# Mutating a minibinder against a Micrococcaceae acyl-CoA thioesterase

The target was an acyl-CoA thioesterase from Micrococcaceae, a type of enzyme that hydrolyses acyl-CoA thioesters. The site comprised strand residues, chiefly a run of alternating charged and aromatic or aliphatic side chains, plus an adjoining loop and a hydrophobic helical patch.

Target sequence: MTTGSPFLDDDGRLAVDVYVPLRWKDMDAYGHINNIQVVQLMEEARVAAFGVPVGSGSDAEADLAPLDLTVGAGEGVRVFVSEHRVKYRAQMKYRAKPVRVRVSIDQAKGASVHVGYKMHDGVDDALLVTATSVMVYVDAETGRPMRLTDKQRKALTGGQ

Starting binder, 64 residues: GKYYDLDNFDFDKVTSSLLPKYKEKYMILRQFIHNGYLYVNLRFKDEKGKYEYEPTSLVFDLNQ

Modelled complex:
Amino acid sequence: MTTGSPFLDDDGRLAVDVYVPLRWKDMDAYGHINNIQVVQLMEEARVAAFGVPVGSGSDAEADLAPLDLTVGAGEGVRVFVSEHRVKYRAQMKYRAKPVRVRVSIDQAKGASVHVGYKMHDGVDDALLVTATSVMVYVDAETGRPMRLTDKQRKALTGGQ
Amino acid sequence: GKYYDLDNFDFDKVTSSLLPKYKEKYMILRQFIHNGYLYVNLRFKDEKGKYEYEPTSLVFDLNQ
Repeated sequence: MTTGSPFLDDDGRLAVDVYVPLRWKDMDAYGHINNIQVVQLMEEARVAAFGVPVGSGSDAEADLAPLDLTVGAGEGVRVFVSEHRVKYRAQMKYRAKPVRVRVSIDQAKGASVHVGYKMHDGVDDALLVTATSVMVYVDAETGRPMRLTDKQRKALTGGQ
Repeated sequence: GKYYDLDNFDFDKVTSSLLPKYKEKYMILRQFIHNGYLYVNLRFKDEKGKYEYEPTSLVFDLNQ
């Protein structure tokens, strides 16, 4: 799995391209990836873009992720996905080449960040999926939402 | 976090509690659970009042 360098997209959002391999086992008899697998592809792209969530141990490779969801957050803060919205633009064909997933930070407000995804076919670059995830910052012990500071919001949105 | 009893899951009740936040008009096509996620497959209406050809999944983590 290959991850590009971060950039500002045409809308001024922090973004990164992640190239996620498709799995032969996920293909139906017609050579298409079942739509149910898209959420897993989104998760793989998030891990590449933001790193593995820090638990009791650290992973130095996770600390080098191109985008940082934990900027300005204390060690007692967890970030959880509360929901996804997934729009299927075209059928995803199985390819030996990875799907290109553009992951972006679309907005930050209250205690949450909205992460955007655009998935493009690895061969013809057709737009296959557009999606968003709502990720909520919570106190790890109490589970209560933790409001982002203005400094955190600016860092998450590229100085916006 | 909220936990759901997956053995006695009431789709209509749970979906009714989650969907009011979406202001767009929609038609529900299917509801199901997969890998601890609730999927609500639907089509939103576009700004011309027609249901979009491209379907949408709203997906909620039931283990939060």

All structures and binding effects described here were computed, not measured.

The binder's third strand initially paired with the target, with binder P55, S57 and V59 making backbone hydrogen bonds to target Y88, V86 and H84. Binder F32, H34 and Y39 covered target I36, while binder K21, E24, E52 and E54 formed salt bridges along target E83, R85, K87 and R89.

## Design 1: F44W/S57D

F44W/S57D was predicted to impair binding severely. Binder F44 had rested against target R85, and S57 had hydrogen-bonded to target V86 and Y88. The variant could not be placed reliably. Extra bulk or a partly buried charge might have been responsible.

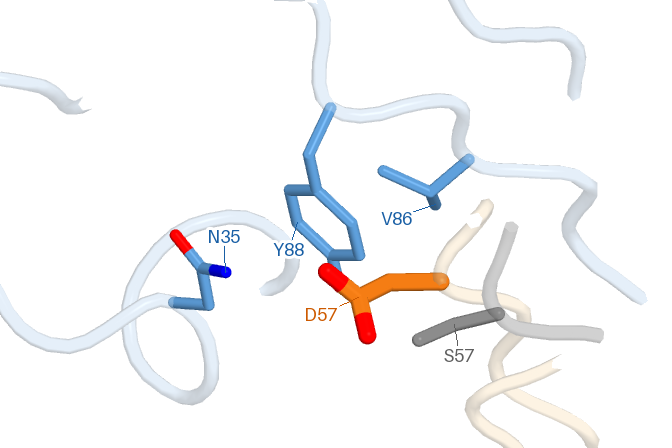
S57D laid onto the earlier pose near target N35, V86 and Y88, with the old side chain gray, the new one orange and target residues blue. Dashes in these pictures mark polar contacts in a single prediction; only those that persist from model to model count as bonds in the text.

## Design 2: K21S

Predicted affinity was lower with K21S. The binder's loop lysine had formed a salt bridge with target E83, which short, neutral serine cannot replace. No dependable pose emerged, suggesting that this charge pair helped locate the binder.

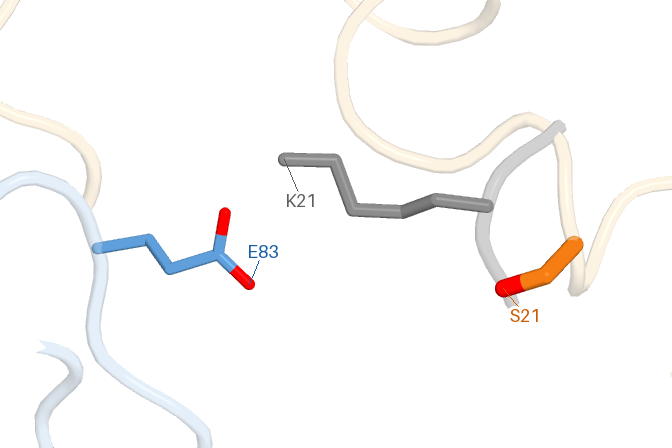
K21S laid onto the earlier pose, with target E83.

## Design 3: P55V/T56I

P55V/T56I ranked lower than the start. Binder P55 had made a backbone hydrogen bond to target Y88, whereas T56 only grazed target R85 through Y88. The variant's placement was uncertain, leaving no contacts to explain the decline.

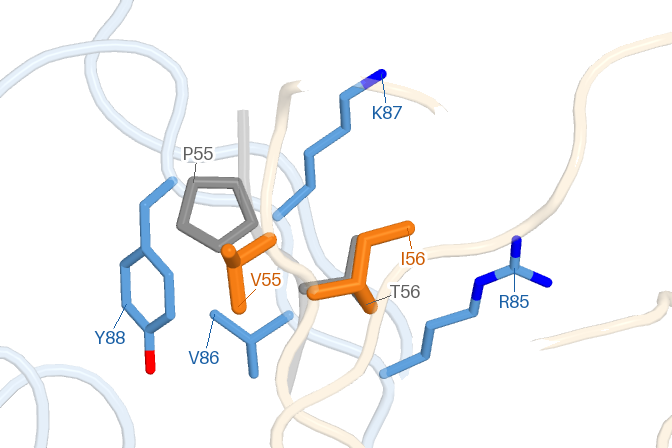
P55V/T56I, with target R85, V86, K87 and Y88.

## Design 4: H34I/V59L

H34I/V59L was expected to hurt binding badly. Binder H34 had touched target I36, and V59 had nestled against target V39 and H84. No convincing complex formed. Both replacements were hydrophobic, so shape may have mattered more than greasiness here.

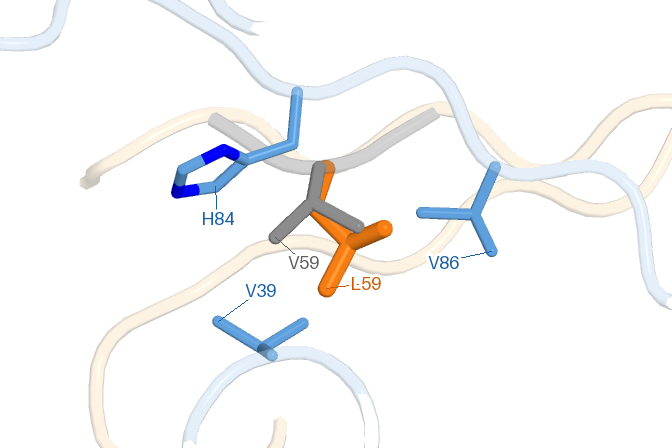
V59L, with target V39, H84 and V86.

## Design 5: F32N/Y39M/F44M

With F32N/Y39M/F44M, predicted affinity fell sharply. Three binder rings went at once: F32 from target I36, Y39 from target I36 and V39, and F44 from target R85. Losing these broad packing surfaces could explain why no reliable pose remained.

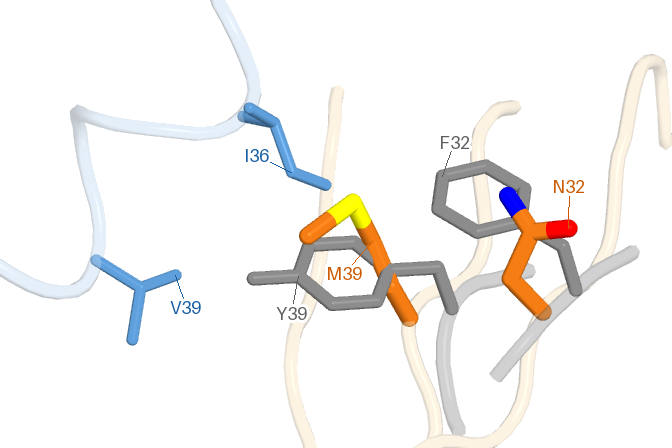
F32N/Y39M laid onto the earlier pose, with target I36 and V39.

## Design 6: P55I/L58I

P55I/L58I was predicted to improve binding and became the best design so far. Binder I55 kept the backbone hydrogen bond to target Y88 and added packing against that residue, while I58 touched target R85 as leucine had. Binder E54 also gained contact with Y88 but lost its salt bridge to target K87. Better coverage of the tyrosine and isoleucine's preference for strands were both plausible contributors.

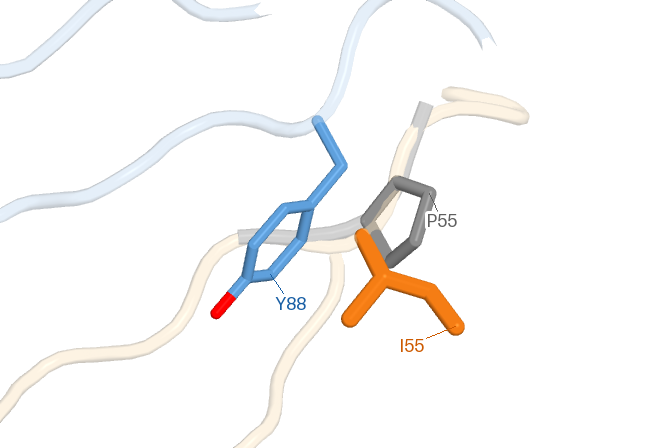
P55I, with target Y88.

## Design 7: Y53K

Y53K ranked higher still and was carried forward. Neither tyrosine nor lysine at this binder loop position touched the target consistently, so the contacts did not explain the gain.

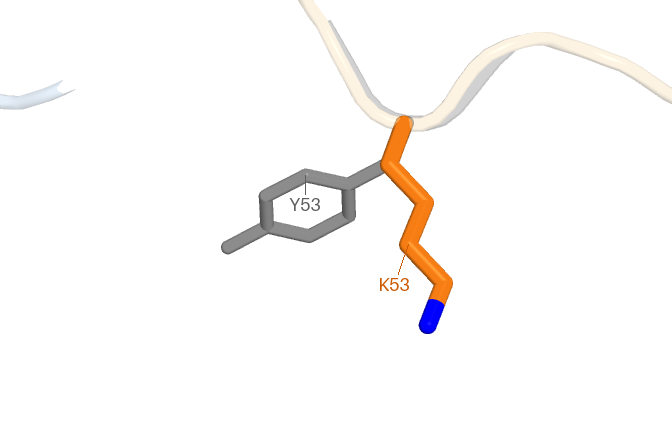
Y53K, with no target residue near enough to draw.

## Design 8: I58M

I58M was expected to hurt binding and was dropped. Methionine still lay against target R85, but the pose shifted. Binder K21 and Y22 lost their polar bonds to target E83, and binder E24 lost its salt bridge to R85. The longer, flexible side chain may have disturbed the alignment those bonds needed.

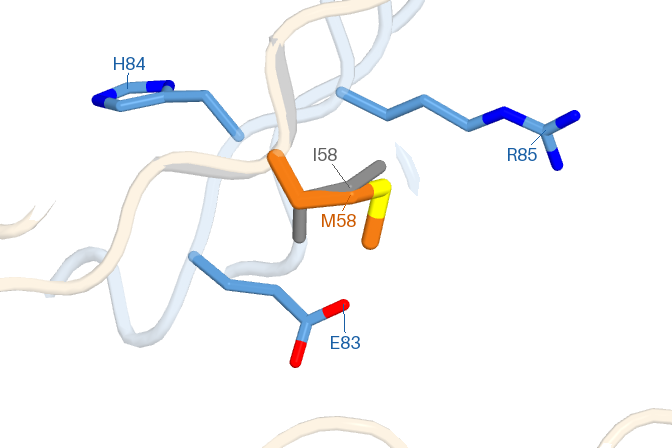
I58M, with target E83, H84 and R85.

## Design 9: E54S/V59R

E54S/V59R ranked far below the best design so far. The binder adopted a different pose, in which S54 lacked glutamate's contact with target K87. Binder R59 hydrogen-bonded to target S5 instead of sitting against target V39 and H84. A long, charged residue probably suited valine's niche poorly, although it was not tested alone.

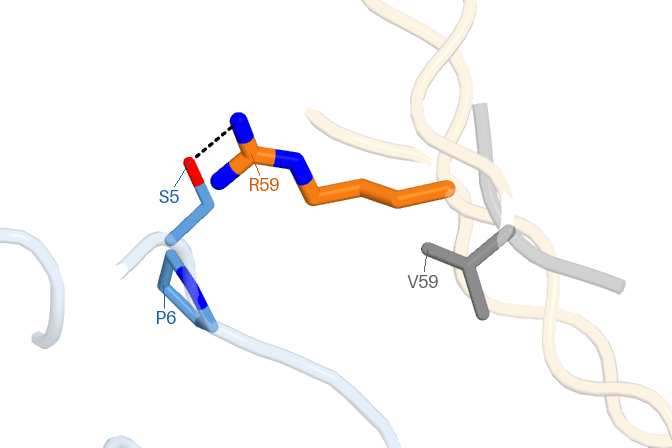
V59R, with the old binder laid onto the new pose, near target S5 and P6.

## Design 10: F32H/S57M/F60M

Predicted affinity was much lower for F32H/S57M/F60M. Binder H32 no longer held target I36, and M57 touched target Y88 without serine's hydrogen bond. Binder M60 preserved contact with target E83. Despite new contacts with target S82 and R85, packing loosened elsewhere on target I36, V39 and Y88, suggesting a poorer fit across the hydrophobic patch.

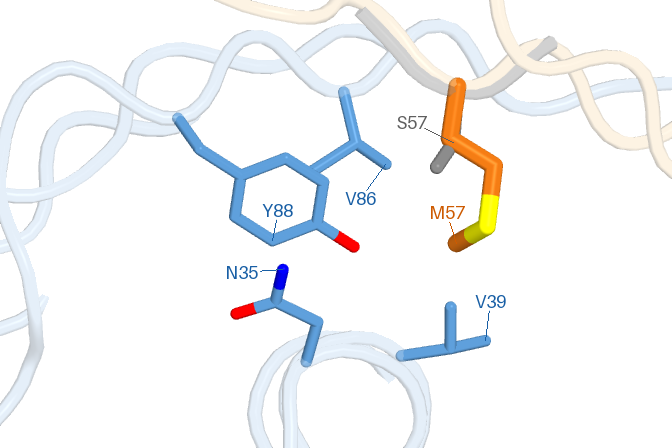
S57M, with target N35, V39, V86 and Y88.

## Design 11: V59P

On its own, V59P was predicted to impair binding greatly, and it gave no trustworthy pose. Binder V59 had supplied both packing and backbone pairing with target H84. Proline lacks an amide hydrogen and distorts strands, so it probably broke that pairing.

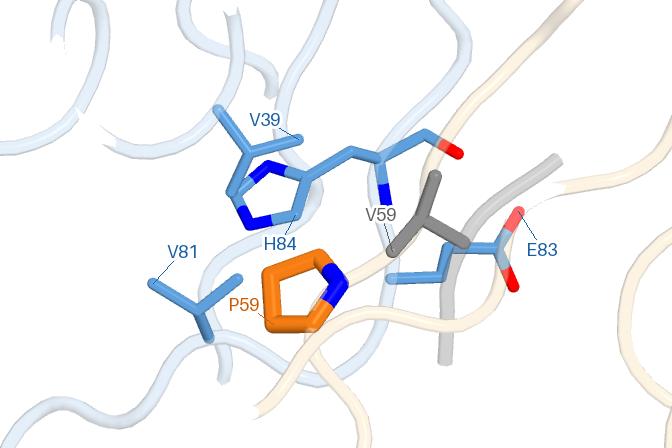
V59P laid onto the earlier pose, with target V39, V81, E83 and H84.

## Design 12: P20E/G36D/F60W

P20E/G36D/F60W was expected to help and became the best design so far. Binder W60 retained phenylalanine's packing on target E83 and added a hydrogen bond, something the indole NH makes possible. Binder I58 gained contact with E83, and binder Y22 with target R85. Binder positions 20 and 36 made no lasting target contact before or after. Tryptophan offered the most direct explanation, but its effect was not isolated.

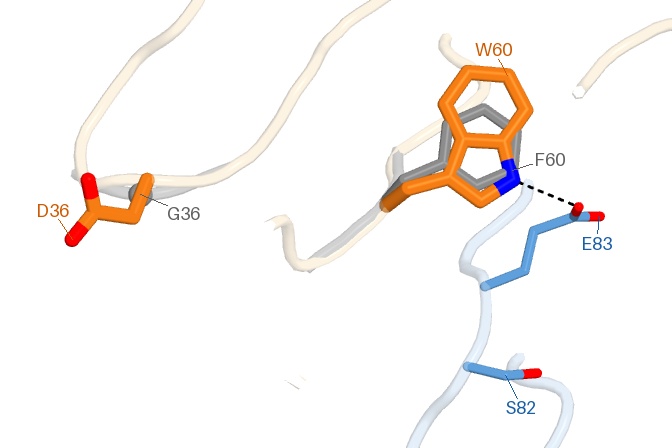
G36D/F60W, with target S82 and E83.

## Design 13: S57I

S57I alone ranked far lower. Isoleucine kept the backbone bond to target V86 and touched target N35 and Y88, but gave up the hydrogen bond to Y88. Binder I55 and I58 also lost their packing on target Y88 and R85, respectively. The position seemed too cramped for a bulky, nonpolar residue.

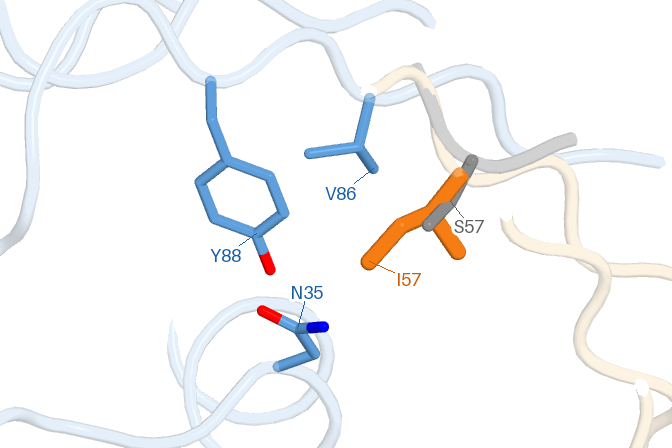
S57I, with target N35, V86 and Y88.

## Design 14: E52Y/S57A/I58D

E52Y/S57A/I58D was predicted to impair binding substantially, with no credible pose. The mutations removed the binder charge paired with target K87, the hydroxyl beside target Y88, and the hydrophobic side chain across target E83 and R85. Binder D58 might also have repelled E83.

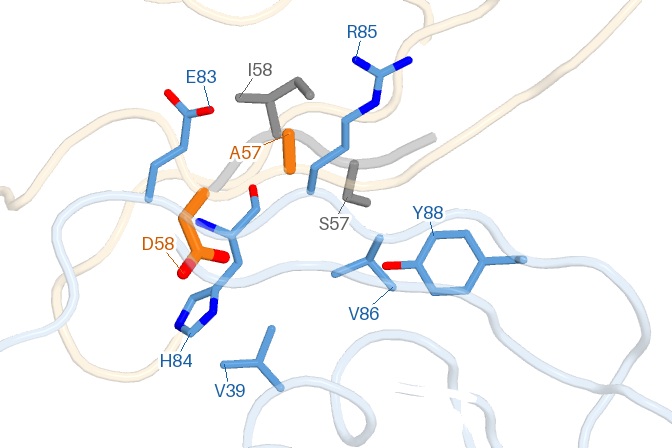
S57A/I58D laid onto the earlier pose, with target V39, E83, H84, R85, V86 and Y88.

## Design 15: K2Y/H34Y/S57T

Predicted affinity dropped steeply with K2Y/H34Y/S57T. Yet binder T57 kept all of serine's contacts, Y34 still touched target I36, and position 2 stayed clear of the interface. Binder N41 gained a hydrogen bond to target N35, while binder Y22 lost packing on target E83. These modest differences did not account for so large a fall.

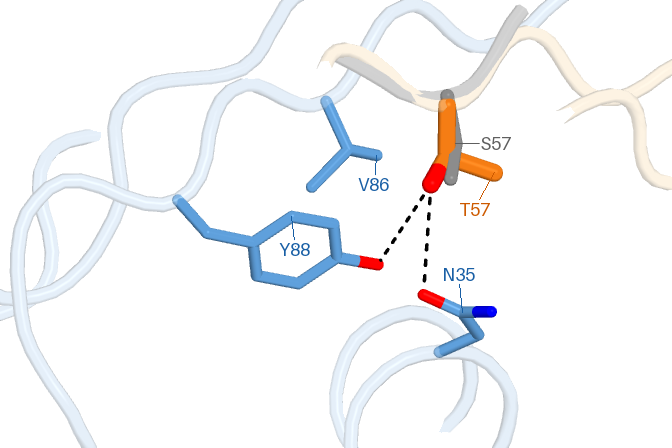
S57T, with target N35, V86 and Y88.

## Design 16: E54M/V59S

E54M/V59S was expected to hurt considerably. Binder M54 touched target K87 and R89 instead of K87 and Y88. Binder S59 preserved backbone pairing with target H84 but lost valine's packing on H84 and target V39. Although binder Y37 reached H84, the salt bridges to target R85 and K87 and binder S57's hydrogen bond to Y88 disappeared. Strand pairing alone apparently could not hold the fit.

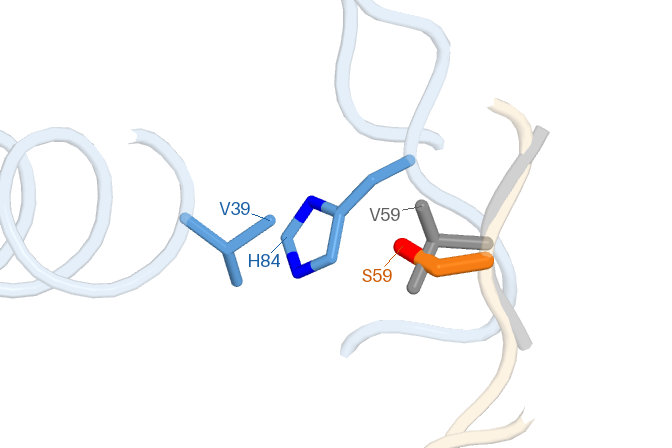
V59S, with target V39 and H84.

## The final design and the target's preferences

Design 12 was the best overall, carrying P20E/G36D/Y53K/P55I/L58I/F60W. It ranked far higher than the start, and its interface was predicted with confidence.

Final binder: GKYYDLDNFDFDKVTSSLLEKYKEKYMILRQFIHNDYLYVNLRFKDEKGKYEKEITSIVWDLNQ

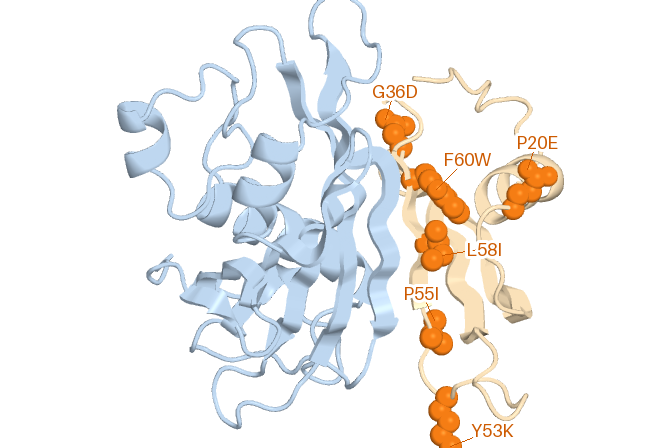
The whole final complex, with the target pale blue, the binder pale orange and the side chains changed from the start as orange spheres.

The predictions favored a binder strand paired with target H84, V86 and Y88, with small, polar serine at binder position 57 and compact, hydrophobic valine at 59. Every design replacing either ranked far lower, though only S57I and V59P were tested singly. Around this core, the favored residues were isoleucine at 55 against target Y88, isoleucine at 58 across target E83 and R85, and tryptophan at 60 beside E83, each introduced alongside other mutations.

The best model also kept binder rings F32, H34 and Y39 over the target's I36/V39 patch and F44 against target R85. Complementary charges lined the strand, with binder K21, E24 and E52 meeting target E83, R85 and K87. The predictions argued against bulk at binder position 57, proline at 59, methionine at 58 and loss of the lysine at 21, and more tentatively against stripping the aromatic cover or putting charged or small polar residues at 59.